# Designing a minibinder against a CMP/dCMP-type deaminase domain-containing protein

The target is a CMP/dCMP-type deaminase domain-containing protein.

Target sequence: MSERPNWDEYFLGIATAVARRSDCERSQVGAVVVRNRRVRGTGYNGSPVGRPGCATCPRRTSNCEPLSSYDTGPTRCVAVHAEANALLYSDRGDLPGATLYITRAPCDGCLKLIQAAQIERVVWPEGEMNP

Starting binder sequence: SRRRIKEELRKIAKYFKKKGLMIVFHFDENDNINIEVKGGISEDSPAVKELKRIILEKFGDKLKSFVVN

Computed backbone of the complex, before any changes:
């Protein structure tokens, strides 16, 4: 707190605050879309709009076995990834050339979406990429 | 400094993106550099070989891993 953050540190701090909105008990991820040094959209991992939240998701409510699959079957996780939500809820015209900040590395499944949105840079605490 | 190294890596990544490489770089807790080339390109491609040569020349003493996926 005693040092002024650079812009990447600043926007990663905002993504961290966004992550605190996630109701997922396994992981809390936040993402922000930035263009011209202004936040254009945010997203955290959570159930799709209009669906029950993480408290009622099949994996949590099923008392499933440890190590059971997250992606398939009756105990699968239904949450939408933070980076996908950040893109989805940004204005389409703000996406080309924007920087996407995420509190963790982007998942491989979101890379095509990030590329289709014409994001110029993706930044997380440990690294970055030009998608 | 890490900031200066990041700026150089960003320029390199941008140049090689024009040659079809998706480059991911990240730092570990000891400030060593890890490079990953994504997209299923061959490590034998001329662009990847050129990238590796440049990274080793500029950052060889800090490079922990160079992986092609």
């Amino acid at each position: 707190m005693s040092e002024r953050p650079n812009w990447d540190e600043y926007f990663l701090g905002i993504a961290t605050a966004v992550a605190r909105r996630s109701d997922c008990e396994r992981s809390q991820v936040g993402a922000v879309v930035v263009r011209n040094r202004r936040v254009r959209g945010t997203g955290y991992n959570g159930s799709p709009v209009g669906r029950p939240g993480c408290a009622t998701c099949p994996r949590r409510t099923s008392n499933c076995e440890p190590l059971s699959s997250y992606d398939t079957g009756p105990t699968r996780c239904v949450a939408v990834h933070a980076e996908a939500n950040a893109l989805l809820y940004s204005d389409r015209g703000d996406l080309p050339g924007a920087t996407l900040y995420i509190t963790r590395a982007p998942c491989d499944g979101c890379l095509k979406l990030i590329q289709a949105a014409q994001i110029e840079r993706v930044v997380w605490p440990e690294g970055e990429m030009n998608p | 400094s890490r900031r200066r190294i990041k700026e150089e890596l960003r320029k390199i990544a941008k140049y090689f993106k024009k040659k079809g490489l998706m480059i991911v770089f990240h730092f570990d807790e000891n400030d060593n550099i890890n490079i990953e080339v994504k997209g299923g390109i061959s490590e034998d491609s001329p662009a990847v070989k050129e990238l590796k040569r440049i990274i080793l020349e500029k950052f060889g003493d800090k490079l922990k891993s160079f992986v092609v996926n």

All structures and binding effects here are computed, so experiments might show something different.

## M to Y at position 22

The binder's M22, in a loop, rests against the target's Q115, M129 and P131. What happens with M to Y at position 22?

Computed binding is essentially unchanged, and the parent sequence stays. Y22 reaches Q115 and P131 but not M129, and the binder's K38 loses touch with the target's L111. The ring seems tolerated without adding anything.

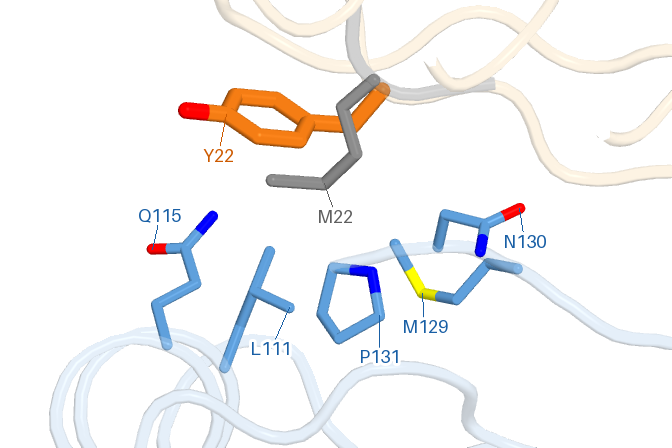
M to Y at position 22 near the target's L111, Q115, M129, N130 and P131, with the old side chain gray, the new one orange and target residues blue. Dashes in these pictures mark polar contacts in a single prediction; the discussion ignores those that don't recur across predictions.

## K to R at position 14

On the binder's first helix, K14 forms a salt bridge with the target's E120. How does K to R at position 14 fare?

The variant ranks level with the parent sequence and is set aside. R14 keeps the charge but loses the bridge, and only grazes the target's N130. This suggests the bridge is worth little.

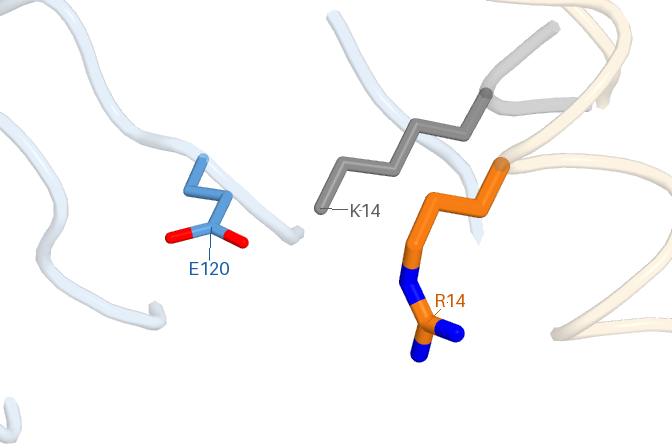
K to R at position 14, with the target's E120.

## R to L at position 10

R10, on the same binder helix, makes salt bridges with the target's D8 and E128, while lying against its similarly charged R121. What does R to L at position 10 do?

The edit is predicted to weaken binding and is dropped. The complex cannot be modelled reliably, so the new contacts are unknown. Leucine may be a poor neighbor for these charged groups, since it cannot hydrogen-bond to them.

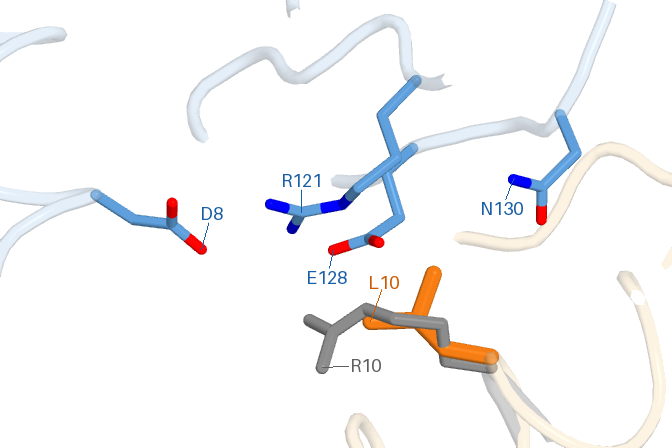
R to L at position 10, with the target's D8, R121, E128 and N130.

## R to M at position 10

Methionine is long and flexible, like the arginine that sits among the target's D8, R121 and E128. How does R to M at position 10 compare with the parent sequence?

It ranks lower, so R10 stays. The binder's placement is again uncertain. Plausibly, length cannot substitute for a polar group here.

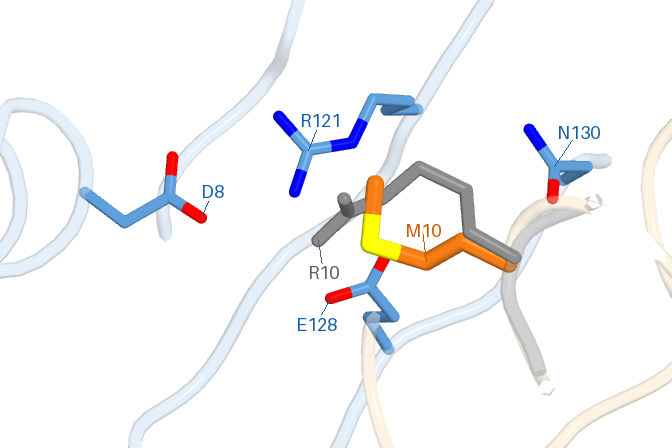
R to M at position 10, with the target's D8, R121, E128 and N130.

## K to L at position 14

The binder's K14 still pairs with the target's E120. What follows from K to L at position 14?

Computed binding goes up, and this variant becomes the parent sequence. L14 gives up the salt bridge and only brushes the target's N130, so contacts do not explain the gain. Leucine favors helices and might steady this one.

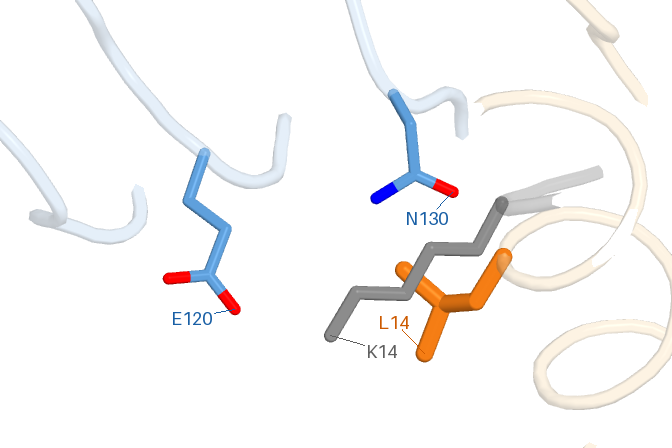
K to L at position 14, with the target's E120 and N130.

## F to Y at position 25

F25, in the binder's first strand, lies against the target's E128 and shares a backbone hydrogen bond with it. What is the effect of adding a hydroxyl, with F to Y at position 25?

The variant ranks lower and is discarded. No dependable structure emerges to show why. The hydroxyl could crowd its neighbors or be buried without a partner, disturbing the strand pairing.

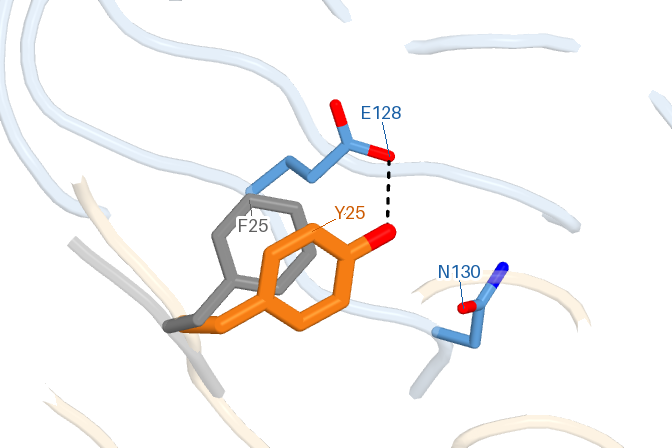
F to Y at position 25, with the target's E128 and N130.

## K to L at position 17

From the first helix, the binder's K17 touches the target's N130 and hydrogen-bonds to the backbone of P131, the target's last residue. What comes of K to L at position 17?

Computed binding falls sharply, so K17 is kept. The modelled arrangement is too uncertain to read, but leucine lacks both lysine's reach and its amino group, and probably cannot replace that link to the backbone.

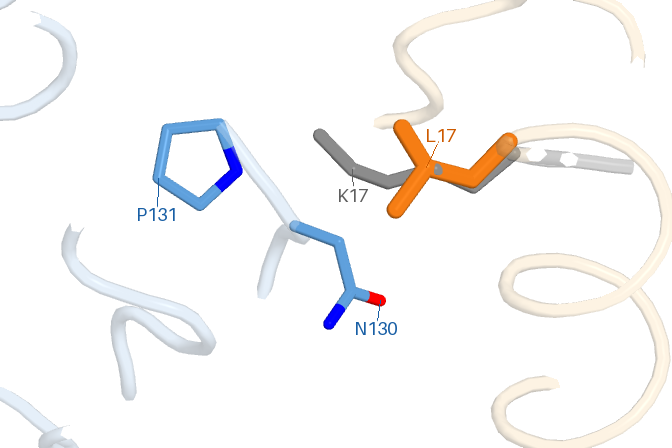
K to L at position 17, with the target's N130 and P131.

## A to L at position 13

The small A13, also in the binder's first helix, only just reaches the target's N130. What about A to L at position 13?

This edit is predicted to strengthen binding greatly and joins the parent sequence. L13 lies along the target's E128, M129 and N130, with a backbone hydrogen bond to N130. Elsewhere, the binder's K6 bonds to the backbone of the target's P125, L14 meets E120, and L21 gains a backbone hydrogen bond to N130, while H26 leaves E126. Leucine probably fills a gap and settles the helix against the target's final strand.

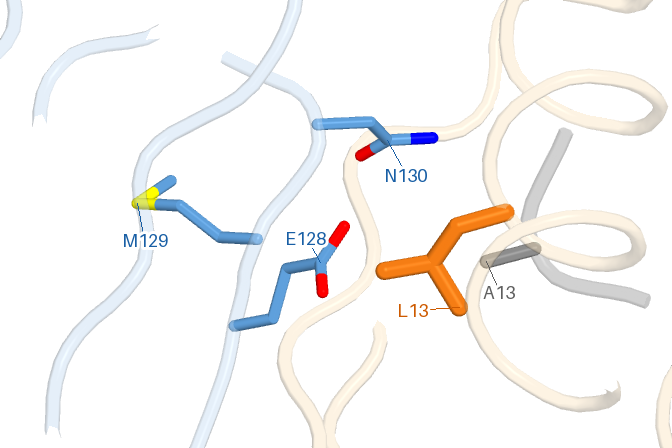
A to L at position 13, with the target's E128, M129 and N130.

## L to I at position 21

The binder's loop residue L21 now has a backbone hydrogen bond to the target's N130. Does L to I at position 21 matter?

The ranking hardly moves, and L21 stays. I21 makes the same bond, which presumably depends little on the side chain's branching.

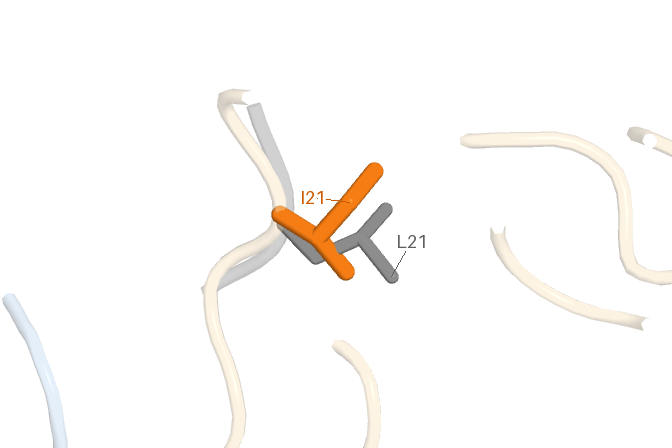
L to I at position 21, with no target residue near enough to be drawn.

## R to T at position 3

In the current parent sequence, R3 at the start of the first helix forms salt bridges with the target's E3 and E9 and hydrogen-bonds to the backbone of the target's R4. How does R to T at position 3 turn out?

The variant ranks far lower and is dropped. T3 has no lasting contact with the target. The binder's K6 loses its bond to the target's P125, and both R10 and L13 lose their packing against E128, although R10 gains a salt bridge to it. The long, positive arginine likely anchors this end of the helix on an acidic patch.

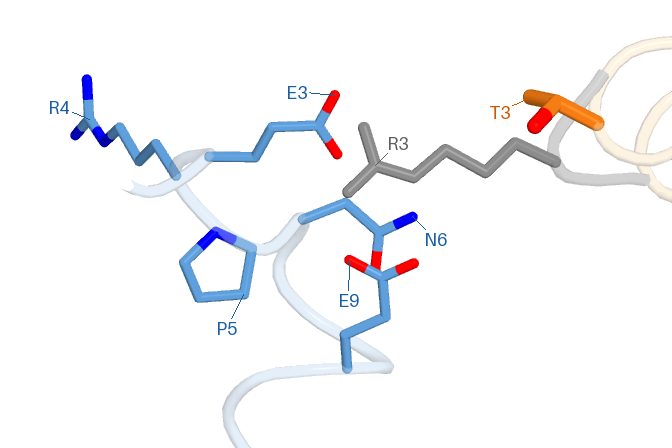
R to T at position 3, with the target's E3, R4, P5, N6 and E9.

## K to Y at position 17

The binder's K17 still touches the target's N130, but now hydrogen-bonds to the backbone of the target's I119. What happens with K to Y at position 17?

Computed binding goes down, and the lysine remains. Y17 touches N130 but makes no bond to I119. The binder's L13 loses its hold on the target's E128, M129 and N130, though H26 regains E126. As with leucine, the missing amino group is a likely cause, and the ring may also displace the helix.

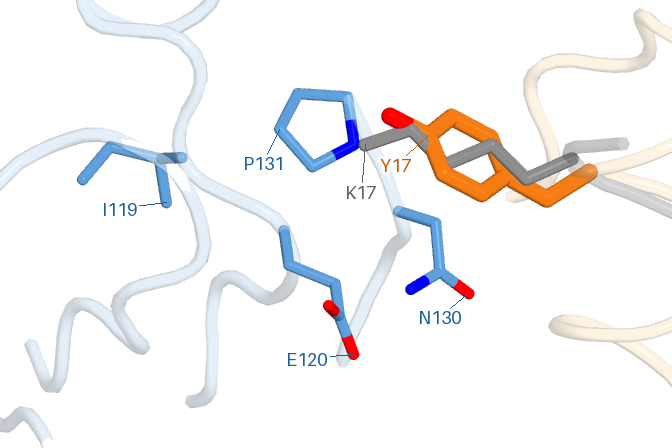
K to Y at position 17, with the target's I119, E120, N130 and P131.

## L to E at position 13

The binder's L13 covers the target's E128, M129 and N130. What does L to E at position 13 do to that fit?

It is predicted to weaken binding severely, so L13 stays. No trustworthy model of the complex results. Glutamate would put a negative charge in a packed site beside the target's E128, probably bringing both repulsion and the cost of shedding water.

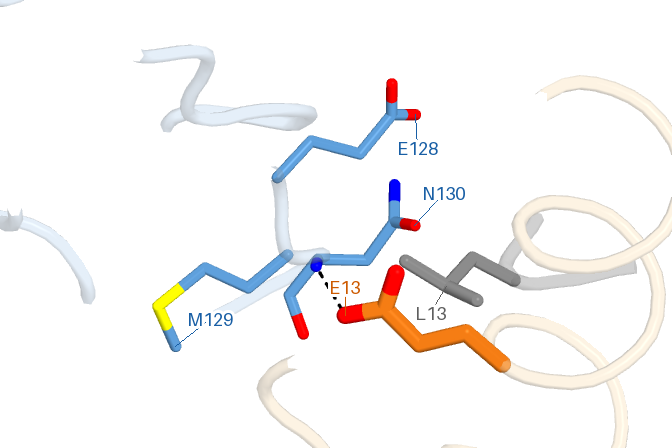
L to E at position 13, with the target's E128, M129 and N130.

## R to S at position 10

By now the binder's R10 has no salt bridges, and leans on the target's E128 and positively charged R121. How does R to S at position 10 fare?

The variant ranks higher and becomes the parent sequence. S10 hydrogen-bonds to E128. The binder's K6 trades its bond to the target's P125 for salt bridges with D8 and E128, though it too comes near R121. The binder's R3 packs less against the target's E3 but keeps the salt bridge.

Serine seems to make room for K6 while still offering a polar partner. Leucine and methionine offered no such partner, although they were tried in an earlier parent sequence.

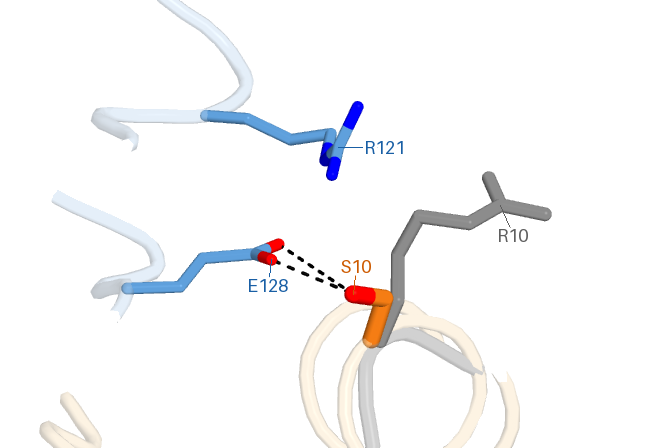
R to S at position 10, with the target's R121 and E128.

## K to A at position 38

The binder's loop residue K38 began with a salt bridge to the target's D108, but now only skims D108 and L111. What follows from K to A at position 38?

Computed binding holds steady, and the edit is not adopted. A38 makes no consistent contact, suggesting that the lysine contributes little at this stage.

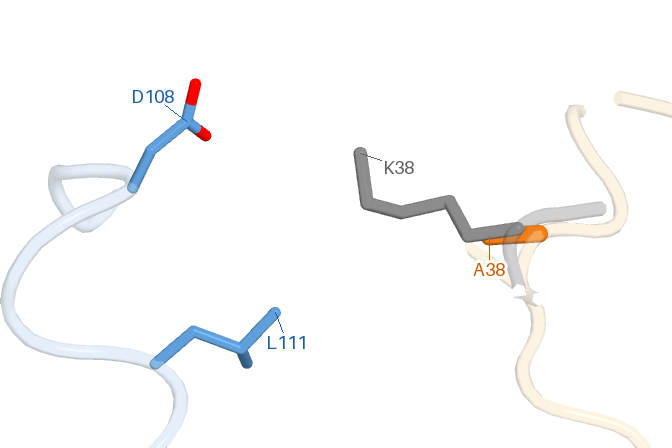
K to A at position 38, with the target's D108 and L111.

## L to I at position 13

Isoleucine is the same size as the binder's L13, which lies along the target's E128 to N130, but branches nearer the backbone. What comes of L to I at position 13?

The two rank about equally, so leucine stays. I13 keeps the same packing and the backbone hydrogen bond to N130, though the binder's R3 loses its salt bridge to the target's E3. Hydrophobic bulk appears to matter more here than exact shape.

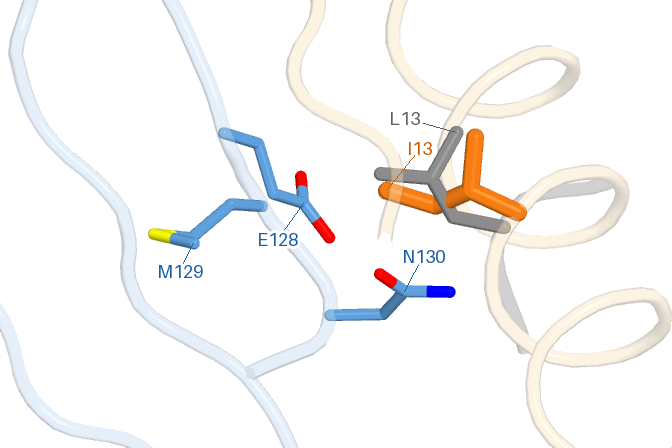
L to I at position 13, with the target's E128, M129 and N130.

## F to I at position 16

F16, in the binder's first helix, has only a glancing contact with the target's N130. What is the effect of F to I at position 16?

Computed binding drops, and F16 is retained. I16 grazes N130 just as lightly, but the binder's K17 loses its hydrogen bond to the target's I119. The aromatic ring may help hold the helix in position.

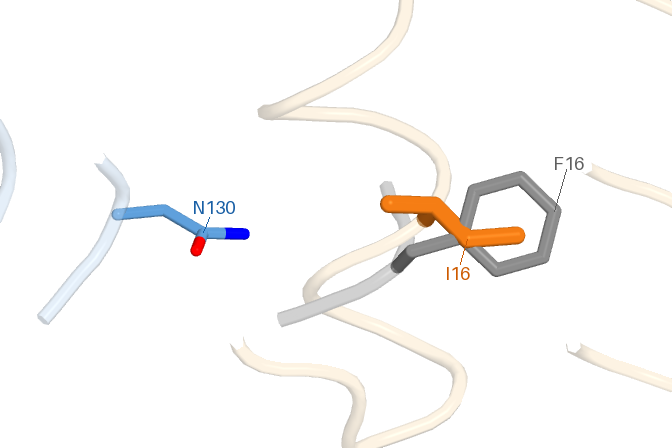
F to I at position 16, with the target's N130.

## K to V at position 38

The binder's K38 remains at the fringe of the target's D108 and L111. How does K to V at position 38 compare?

There is no appreciable change in rank, and the parent sequence stands. Like alanine, valine finds no stable contact, so this position seems to lie outside the working interface.

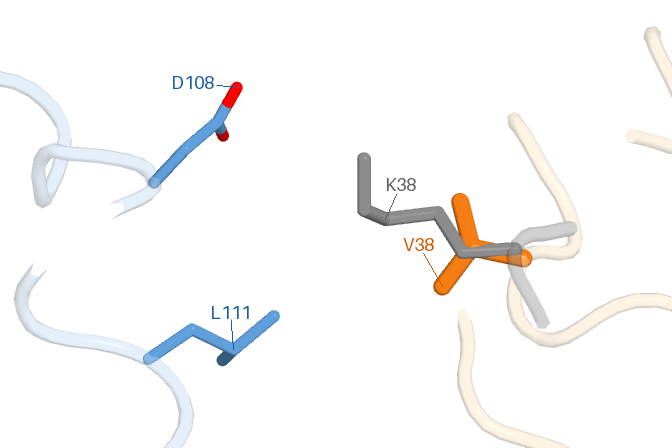
K to V at position 38, with the target's D108 and L111.

## F to Y at position 16

The binder's F16 is still just within reach of the target's N130. What about F to Y at position 16?

Predicted binding stays much the same, and the edit is left out. Y16 has the same faint contact. Set beside isoleucine, this suggests that the ring is what counts.

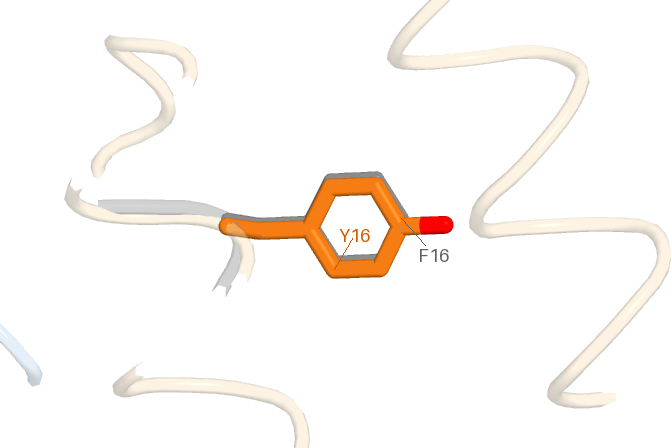
F to Y at position 16, with no target residue near enough to be drawn.

## The final design and what the target wants

The best design carries K to L at position 14, A to L at position 13 and R to S at position 10. It ranks far higher than the start, and its interface is predicted with confidence.

Final binder sequence: SRRRIKEELSKILLYFKKKGLMIVFHFDENDNINIEVKGGISEDSPAVKELKRIILEKFGDKLKSFVVN

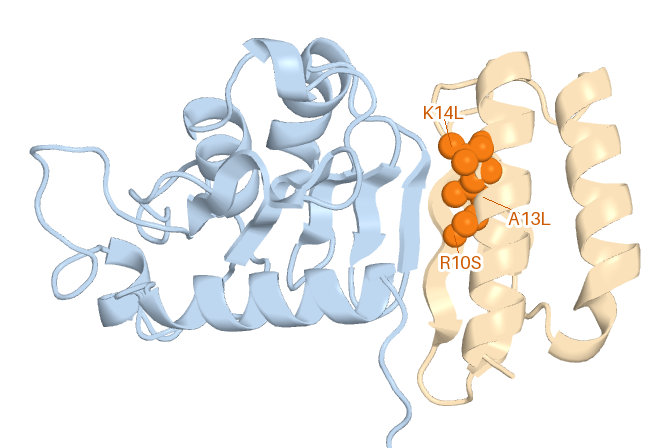
The whole final complex, with the target pale blue, the binder pale orange and side chains that differ from the start as orange spheres.

The predictions favor a binder that grips the target's final stretch with both a strand and a helix. The binder's I23, F25 and F27 pair backbone to backbone with the target's N130, E128 and E126, while its M22 and V24 together cover W124, M129 and P131.

On the helix, they favor leucine or isoleucine at position 13 against the target's E128 to N130, and leucine at 14 beside E120 and R121. Arginine at 3 serves the target's acidic E3 and E9, and lysine at 17 reaches the backbone of I119. A small, polar serine at 10 bonds to E128 and appears to let the binder's K6 pair with D8 and E128. Position 16 does best with an aromatic ring, while 21, 22 and 38 tolerate the edits tried.

The choices to avoid, by these predictions, are alanine or glutamate at 13, leucine or methionine at 10, isoleucine at 16, tyrosine at 25, and giving up the long, positive side chains at 3 and 17.